The target is a metalloregulator ArsR/SmtB family transcription factor from Pelagibacterium.

Target sequence: MIRKTLMLSGTQLNSLAEVFRLLGDPNRLRIVMYCMDDPKSVGNIAEKLGLSQTLVSQHLRLLRGARIVVGKRQAKNVFYSVADDHVGGMIVDMVTRVKEGALLVDDVKIRVRPI

Starting binder: SKEEIEKIVFALLAIQDKLDDQVDALESLADNTESEKSKESYEKAIAAIKKIIGILDEIVSYYIKIAENQ

Here is the predicted structure of the unmutated complex.
């Protein structure tokens, strides 16, 4: 039984699913995470992540279309940031979960550490 | 050349940006109209433009792959 607070219209469910589909790409996820500290230009992102500017630009357009990021033009550049605290908070929560799972694995009796 | 393909990609992305602006404007018109006929017309135009944007997404993806293989 789906809790009442989780009930969505078909349109809302499709929009939510699209957000997860887009964030499921490692490069799009890296872009969003890099934009969480402060706004970044296409050039900033491409240089930092080692991706082409065309690929970054396409990813940013997709992310903007799903309202995961927003772009603000300043002079000749557009700077991108995460759209709201809900998206940012979700990413932080999932990063925390991943780190806690890694710490839990390290705390279990058998430690596995890749060399 | 890779540079020529990249110029095409940036041009297509710029076209998509302008189409996004048109969608935003039409959404505002749809939200602010009392006329159900006008609202339906705006919504039909929005749907058509979004379809064009989607086709352009596919074309941009093809050109990026070509550029990366150069």
């Amino acid at each position: 039984m789906i809790r009442k607070t989780l009930m969505l219209s078909g349109t809302q469910l499709n929009s939510l699913a699209e957000v997860f589909r887009l964030l499921g790409d490692p490069n799009r996820l890296r872009i969003v995470m890099y934009c969480m500290d402060d706004p970044k230009s296409v050039g900033n992102i491409a240089e930092k992540l080692g991706l082409s500017q065309t690929l970054v630009s396409q990813h940013l357009r997709l992310l903007r279309g799903a309202r995961i990021v927003v772009g603000k033009r300043q002079a000749k550049n557009v700077f991108y940031s995460v759209a709201d605290d809900h998206v940012g908070g979700m990413i932080v929560d999932m990063v925390t979960r991943v780190k806690e799972g890694a710490l839990l694995v390290d705390d279990v009796k058998i430690r596995v550490r890749p060399i | 050349s890779k540079e020529e393909i990249e110029k095409i990609v940036f041009a297509l992305l710029a076209i998509q940006d302008k189409l996004d602006d048109q969608v935003d404007a039409l959404e505002s018109l749809a939200d602010n109209t009392e006329s159900e006929k006008s609202k339906e017309s705006y919504e039909k135009a929005i749907a058509a433009i979004k379809k064009i944007i989607g086709i352009l997404d596919e074309i941009v993806s093809y050109y990026i792959k070509i550029a990366e293989n150069q």

All structures and outcomes described here come from model predictions, and none has been measured experimentally.

## Step 1: L13->F

The starting binder is the first template. What does L13->F, in its first helix, do?

Prediction: The substitution is predicted to be deleterious. Binder L13 rests against target S57, whereas the phenylalanine variant cannot be placed reliably on the target. A rigid aromatic ring may be too bulky for the space leucine occupies. L13 stays.

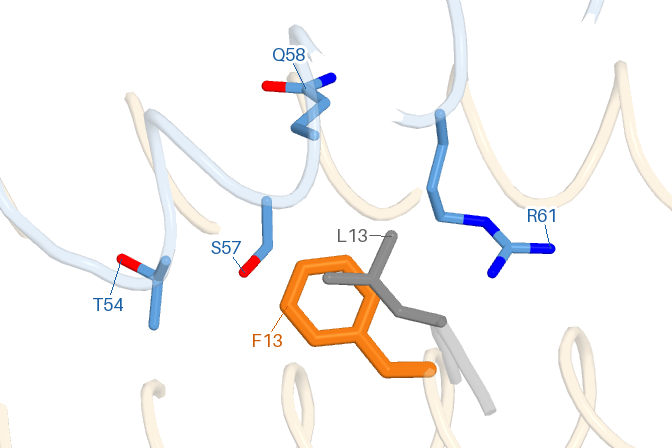
L13->F is shown with target T54, S57, Q58 and R61, with the old side chain gray, the new one orange and the target's residues blue. Each close-up shows one of several predicted models, with close polar atoms joined by dashes; a bond that most other predictions lack is treated as absent in the text.

## Step 2: E68->R

How does the template respond to E68->R, near the end of helix 2?

Prediction: This is a predicted loss. Binder E68 only grazes target S52 and L55, yet with arginine the binding geometry becomes uncertain. Such light contacts explain little, though added positive charge may be unwelcome near an arginine-rich site. E68 is retained.

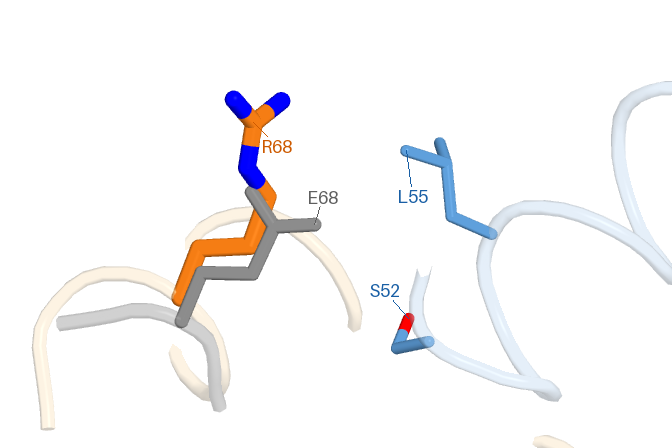
A close-up of E68->R with target S52 and L55.

## Step 3: Q16->E

What follows from Q16->E in helix 1?

Prediction: The change is predicted to be beneficial. Binder Q16 lies against target R61. Glutamate, nearly identical in shape, keeps that contact and adds a salt bridge, the likely source of the gain. Elsewhere, binder D21 gains a salt bridge to target R64, while binder D57 loses a backbone hydrogen bond with target Q58. The E16 variant becomes the template.

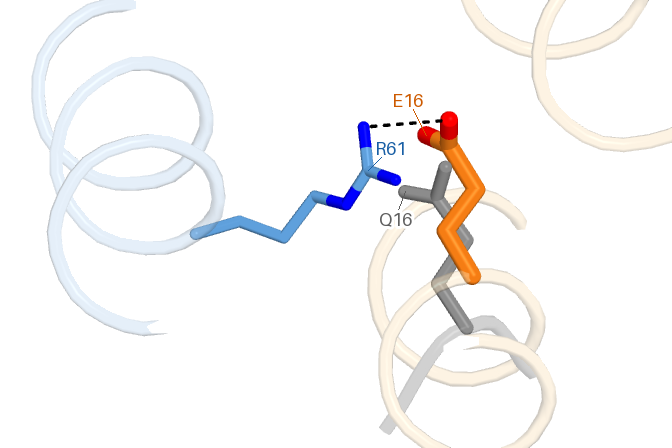
Q16->E is shown beside target R61.

## Step 4: E6->N

What is the effect of E6->N, early in helix 1?

Prediction: A large loss is predicted. Binder E6 leans on target T54, and the asparagine variant has no dependable placement. Asparagine is shorter, uncharged and less suited to a helix, so reach, charge or helix stability could each be responsible. The template keeps E6.

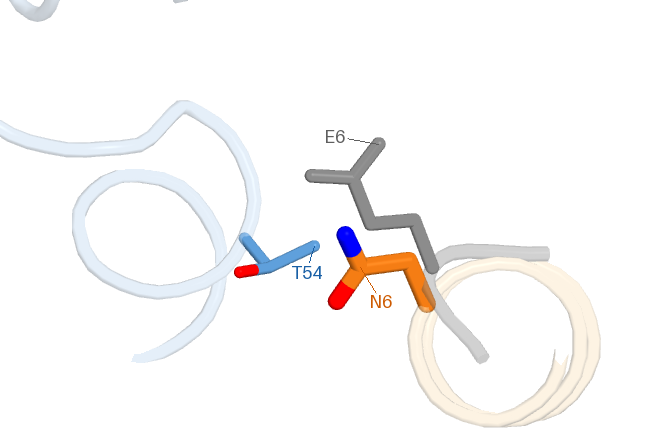
A close-up of E6->N with target T54.

## Step 5: D57->A

How does D57->A, in the binder's second helix, fare?

Prediction: It is predicted to be strongly deleterious. In the template, binder D57 forms a salt bridge with target R61. Alanine has no carboxylate to offer, and the modelled complex becomes unreliable. This suggests that R61 needs an acidic partner from helix 2 as well as E16 from helix 1. D57 stays.

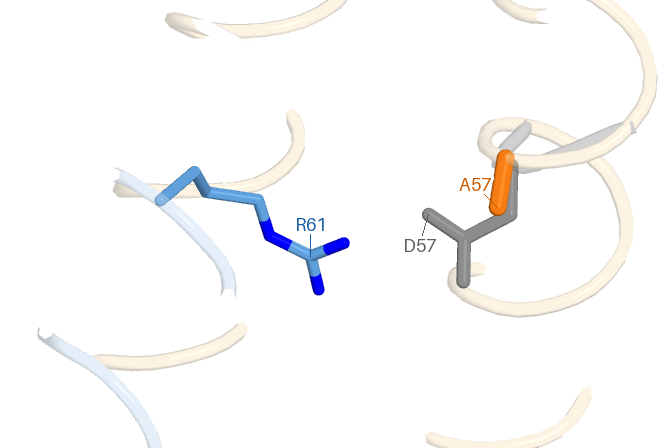
D57->A is shown with target R61, the variant laid onto the template's pose.

## Step 6: E16->D

What happens with E16->D, which swaps one acid for the other?

Prediction: The result is a large predicted loss. Binder E16 both lies along target R61 and pairs with its charge, while the aspartate variant finds no convincing arrangement on the target. Aspartate is one methylene shorter, so charge alone appears insufficient and reach probably matters too. E16 is retained.

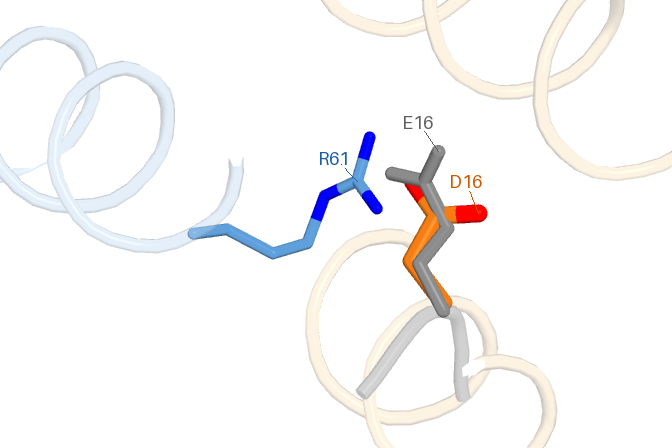
A close-up of E16->D with target R61.

## Step 7: F10->Q

What does F10->Q do in helix 1?

Prediction: This substitution is predicted to be highly deleterious. The ring of binder F10 covers target Q53, T54 and S57, and with glutamine the binder's position is in doubt. Although those target residues are polar, their carbon atoms offer a surface that a broad hydrophobic ring probably covers better than a flexible amide. F10 stays.

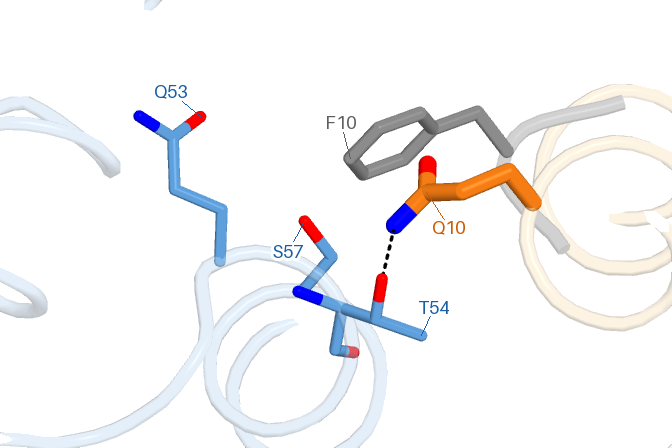
F10->Q is shown with target Q53, T54 and S57.

## Step 8: D20->V

How does the template take D20->V, in helix 1?

Prediction: The change is predicted to be neutral. Binder D20 has a salt bridge to target R61, which valine trades for nonpolar contact with target R64. Binder E27 also gains a salt bridge to target R67, and binder D57 recovers its backbone hydrogen bond with target Q58. The gains and the loss seem to cancel, implying that this acid is replaceable. With no clear advantage, valine is not adopted.

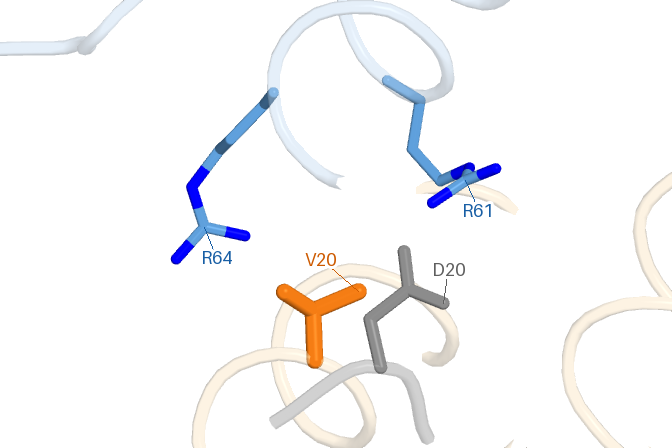
A close-up of D20->V with target R61 and R64.

## Step 9: E16->H

What comes of E16->H in helix 1?

Prediction: A large loss is predicted. Histidine cannot reproduce the salt bridge between binder E16 and target R61, and no trustworthy complex emerges. Taken with the glutamine and aspartate results, this suggests that the position is best served by a long, flexible side chain ending in a negative charge. E16 remains.

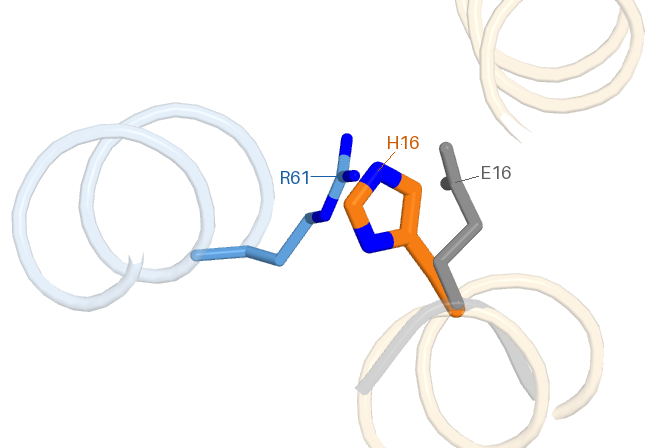
E16->H is shown with target R61, the variant superposed on the template's pose.

## Step 10: F10->N

What is the outcome of F10->N?

Prediction: It is predicted to be strongly deleterious. Asparagine is much smaller than the binder phenylalanine that spans target Q53, T54 and S57, and the variant's placement is unresolved. Both amides fare badly here, consistent with a need for bulk and hydrophobic surface, though neither shows that the side chain must be aromatic. The template keeps F10.

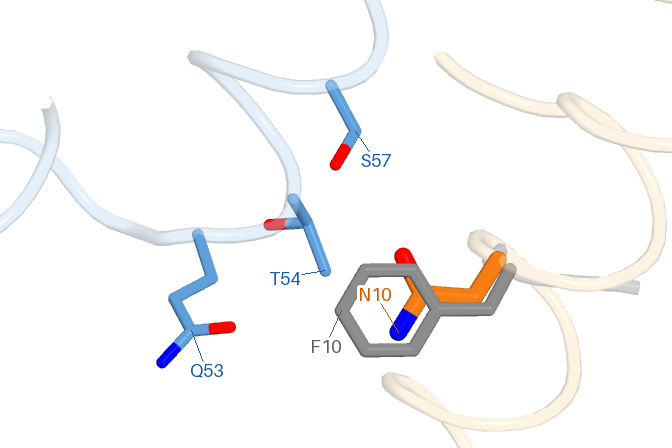
F10->N is shown with target Q53, T54 and S57, the variant laid onto the template's pose.

## Step 11: I53->F

How does I53->F, in the binder's second helix, compare with the template?

Prediction: This is a predicted loss. Isoleucine and phenylalanine alike only brush target R61. Elsewhere, binder D20 gains contact with target R64, and binder D20 and E27 form salt bridges to target R67, but binder E68 loses the hydrogen bond to target S52 that it has in the template. These shifts do not clearly explain the result, and they show that extra contacts need not mean a better design. I53 stays.

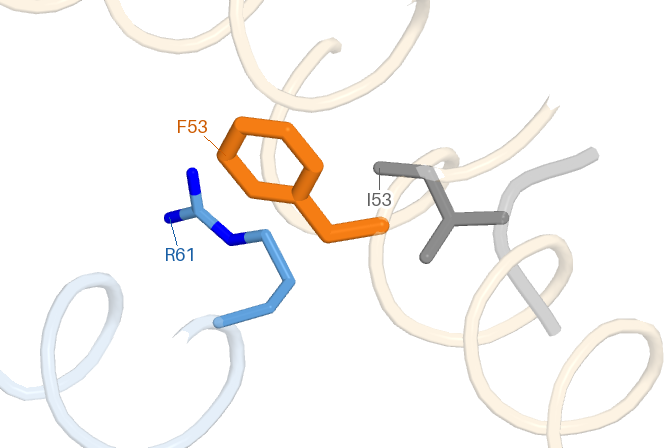
A close-up of I53->F with target R61.

## Step 12: V9->I

What does V9->I, which adds one carbon in helix 1, do?

Prediction: The substitution is predicted to be deleterious. Binder V9 sits against target T54, and isoleucine does the same. The contacts give no explanation, although the larger side chain may fit less comfortably. V9 is retained.

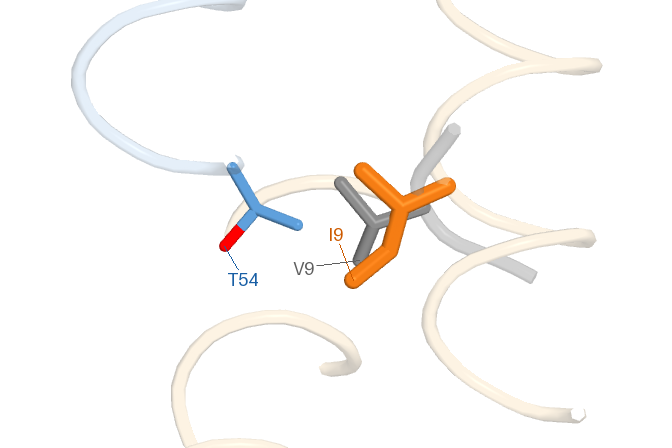
V9->I is shown beside target T54.

## Step 13: D17->K

What is the effect of the charge reversal D17->K in helix 1?

Prediction: The outcome is a large predicted loss. Binder D17 forms a salt bridge with target R64, and the lysine variant has no well-defined position on the target. Replacing an attraction with a likely repulsion from the arginine is a plausible cause. D17 stays.

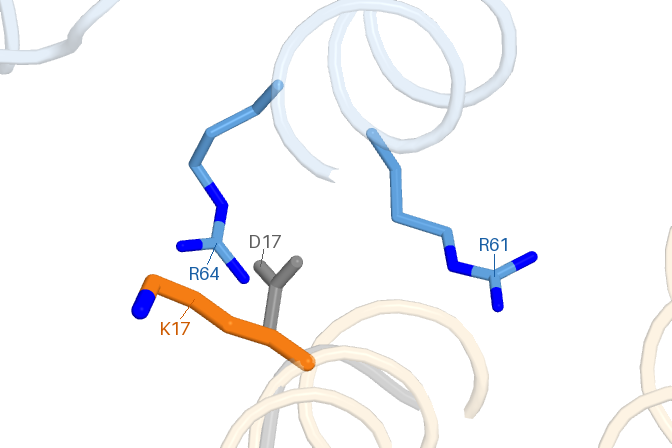
D17->K is shown with target R61 and R64, the variant superposed on the template's pose.

## Step 14: D24->F

How does D24->F, farther along helix 1, fare?

Prediction: It is predicted to be beneficial. Binder D24 makes only glancing contact with target R67, whereas phenylalanine settles against it. Arginine's long side chain and flat guanidinium group can suit an aromatic ring, which may explain the gain. Nearby, binder D17 gains contact with target R64, binder D20 meets target G65, and binder D21 forms a salt bridge to R67. The template now carries E16 and F24.

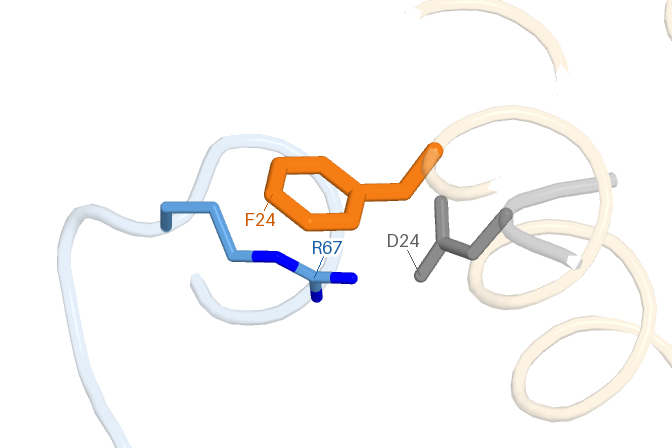
A close-up of D24->F with target R67.

## Step 15: L13->F

What does L13->F do on the template that carries E16 and F24?

Prediction: Here it is predicted to be strongly deleterious. Binder L13 now nestles among target S57, Q58 and R61, and phenylalanine again leaves the complex poorly defined. A loss on both templates supports the inference that this central space is too tight for the ring. L13 remains.

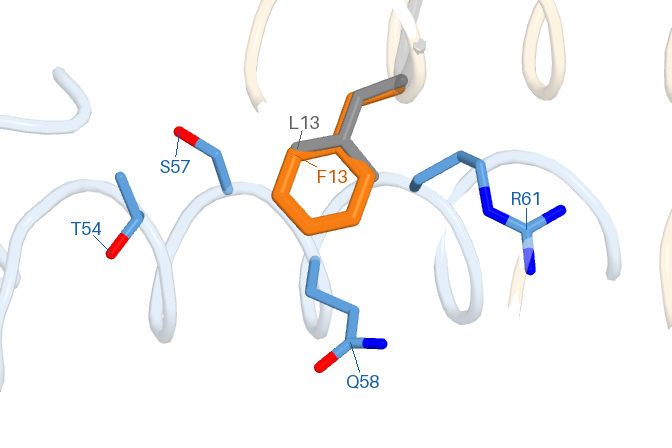
L13->F is shown with target T54, S57, Q58 and R61, the variant laid onto the template's pose.

## Step 16: D20->L

What follows from D20->L in helix 1?

Prediction: A large gain is predicted. Binder D20 pairs with target R61 and touches target G65. Leucine gives up the salt bridge and lies against target R64 and G65. Binder E27 gains a salt bridge to target R67, while binder D21 loses its own, and close contacts lapse between binder F10 and target S57 and between binder D17 and target R64.

Leucine probably covers the surface left open by glycine's missing side chain, while E16 and D57 still satisfy R61. The neutral result with valine could reflect its shorter reach or poorer fit to a helix, but it was tested without F24, so the comparison is imperfect. L20 is carried forward.

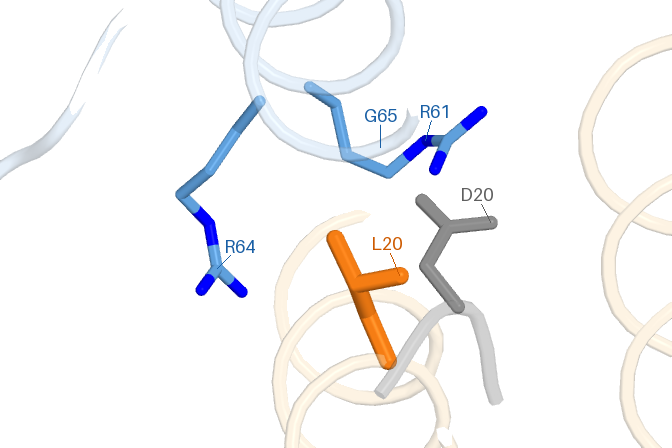
A close-up of D20->L with target R61, R64 and G65.

## The resulting binder

The best design combines Q16->E, D24->F and D20->L. It is a large predicted gain over the start, and its interface is modelled with confidence.

Final binder: SKEEIEKIVFALLAIEDKLLDQVFALESLADNTESEKSKESYEKAIAAIKKIIGILDEIVSYYIKIAENQ

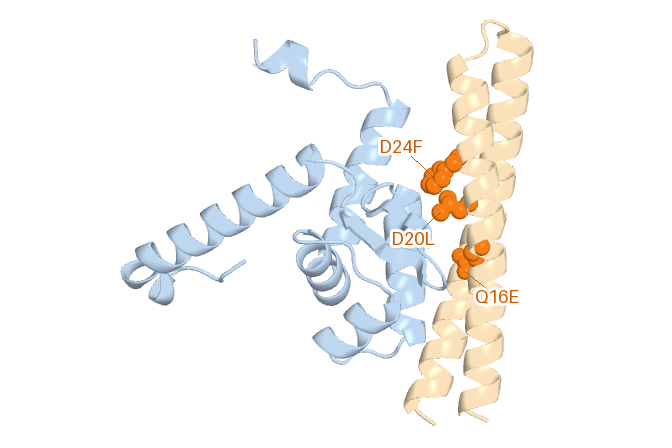
The whole final complex is shown with the target pale blue, the binder pale orange and the side chains that differ from the start as orange spheres.

## What this target wants

The predictions favor a binder that meets the target's arginines with both acids and hydrophobic side chains. Target R61 pairs with binder E16 and D57, with glutamate preferred at position 16, and target R64 pairs with binder D17 and D21. Beside these pairs, binder L20 covers target R64 and G65, and binder F24 lies against R64 and R67. Binder E27 also pairs with R67.

Toward the other end of the site, the predictions favor binder E6, a small V9 and a large hydrophobic F10 around target T54, with L13 at the centre. On helix 2, binder V60, S61 and I64 meet target Q58, and binder E68 hydrogen-bonds to target S52. The roles of binder D21, E27, V60, S61 and I64 rest on modelled contacts alone, since none was substituted.

On the binder, the predictions argue against positive charge at 17 or 68, extra bulk at 9, 13 or 53, amides at 10, asparagine at 6, aspartate or histidine at 16, and removal of the acid at 57.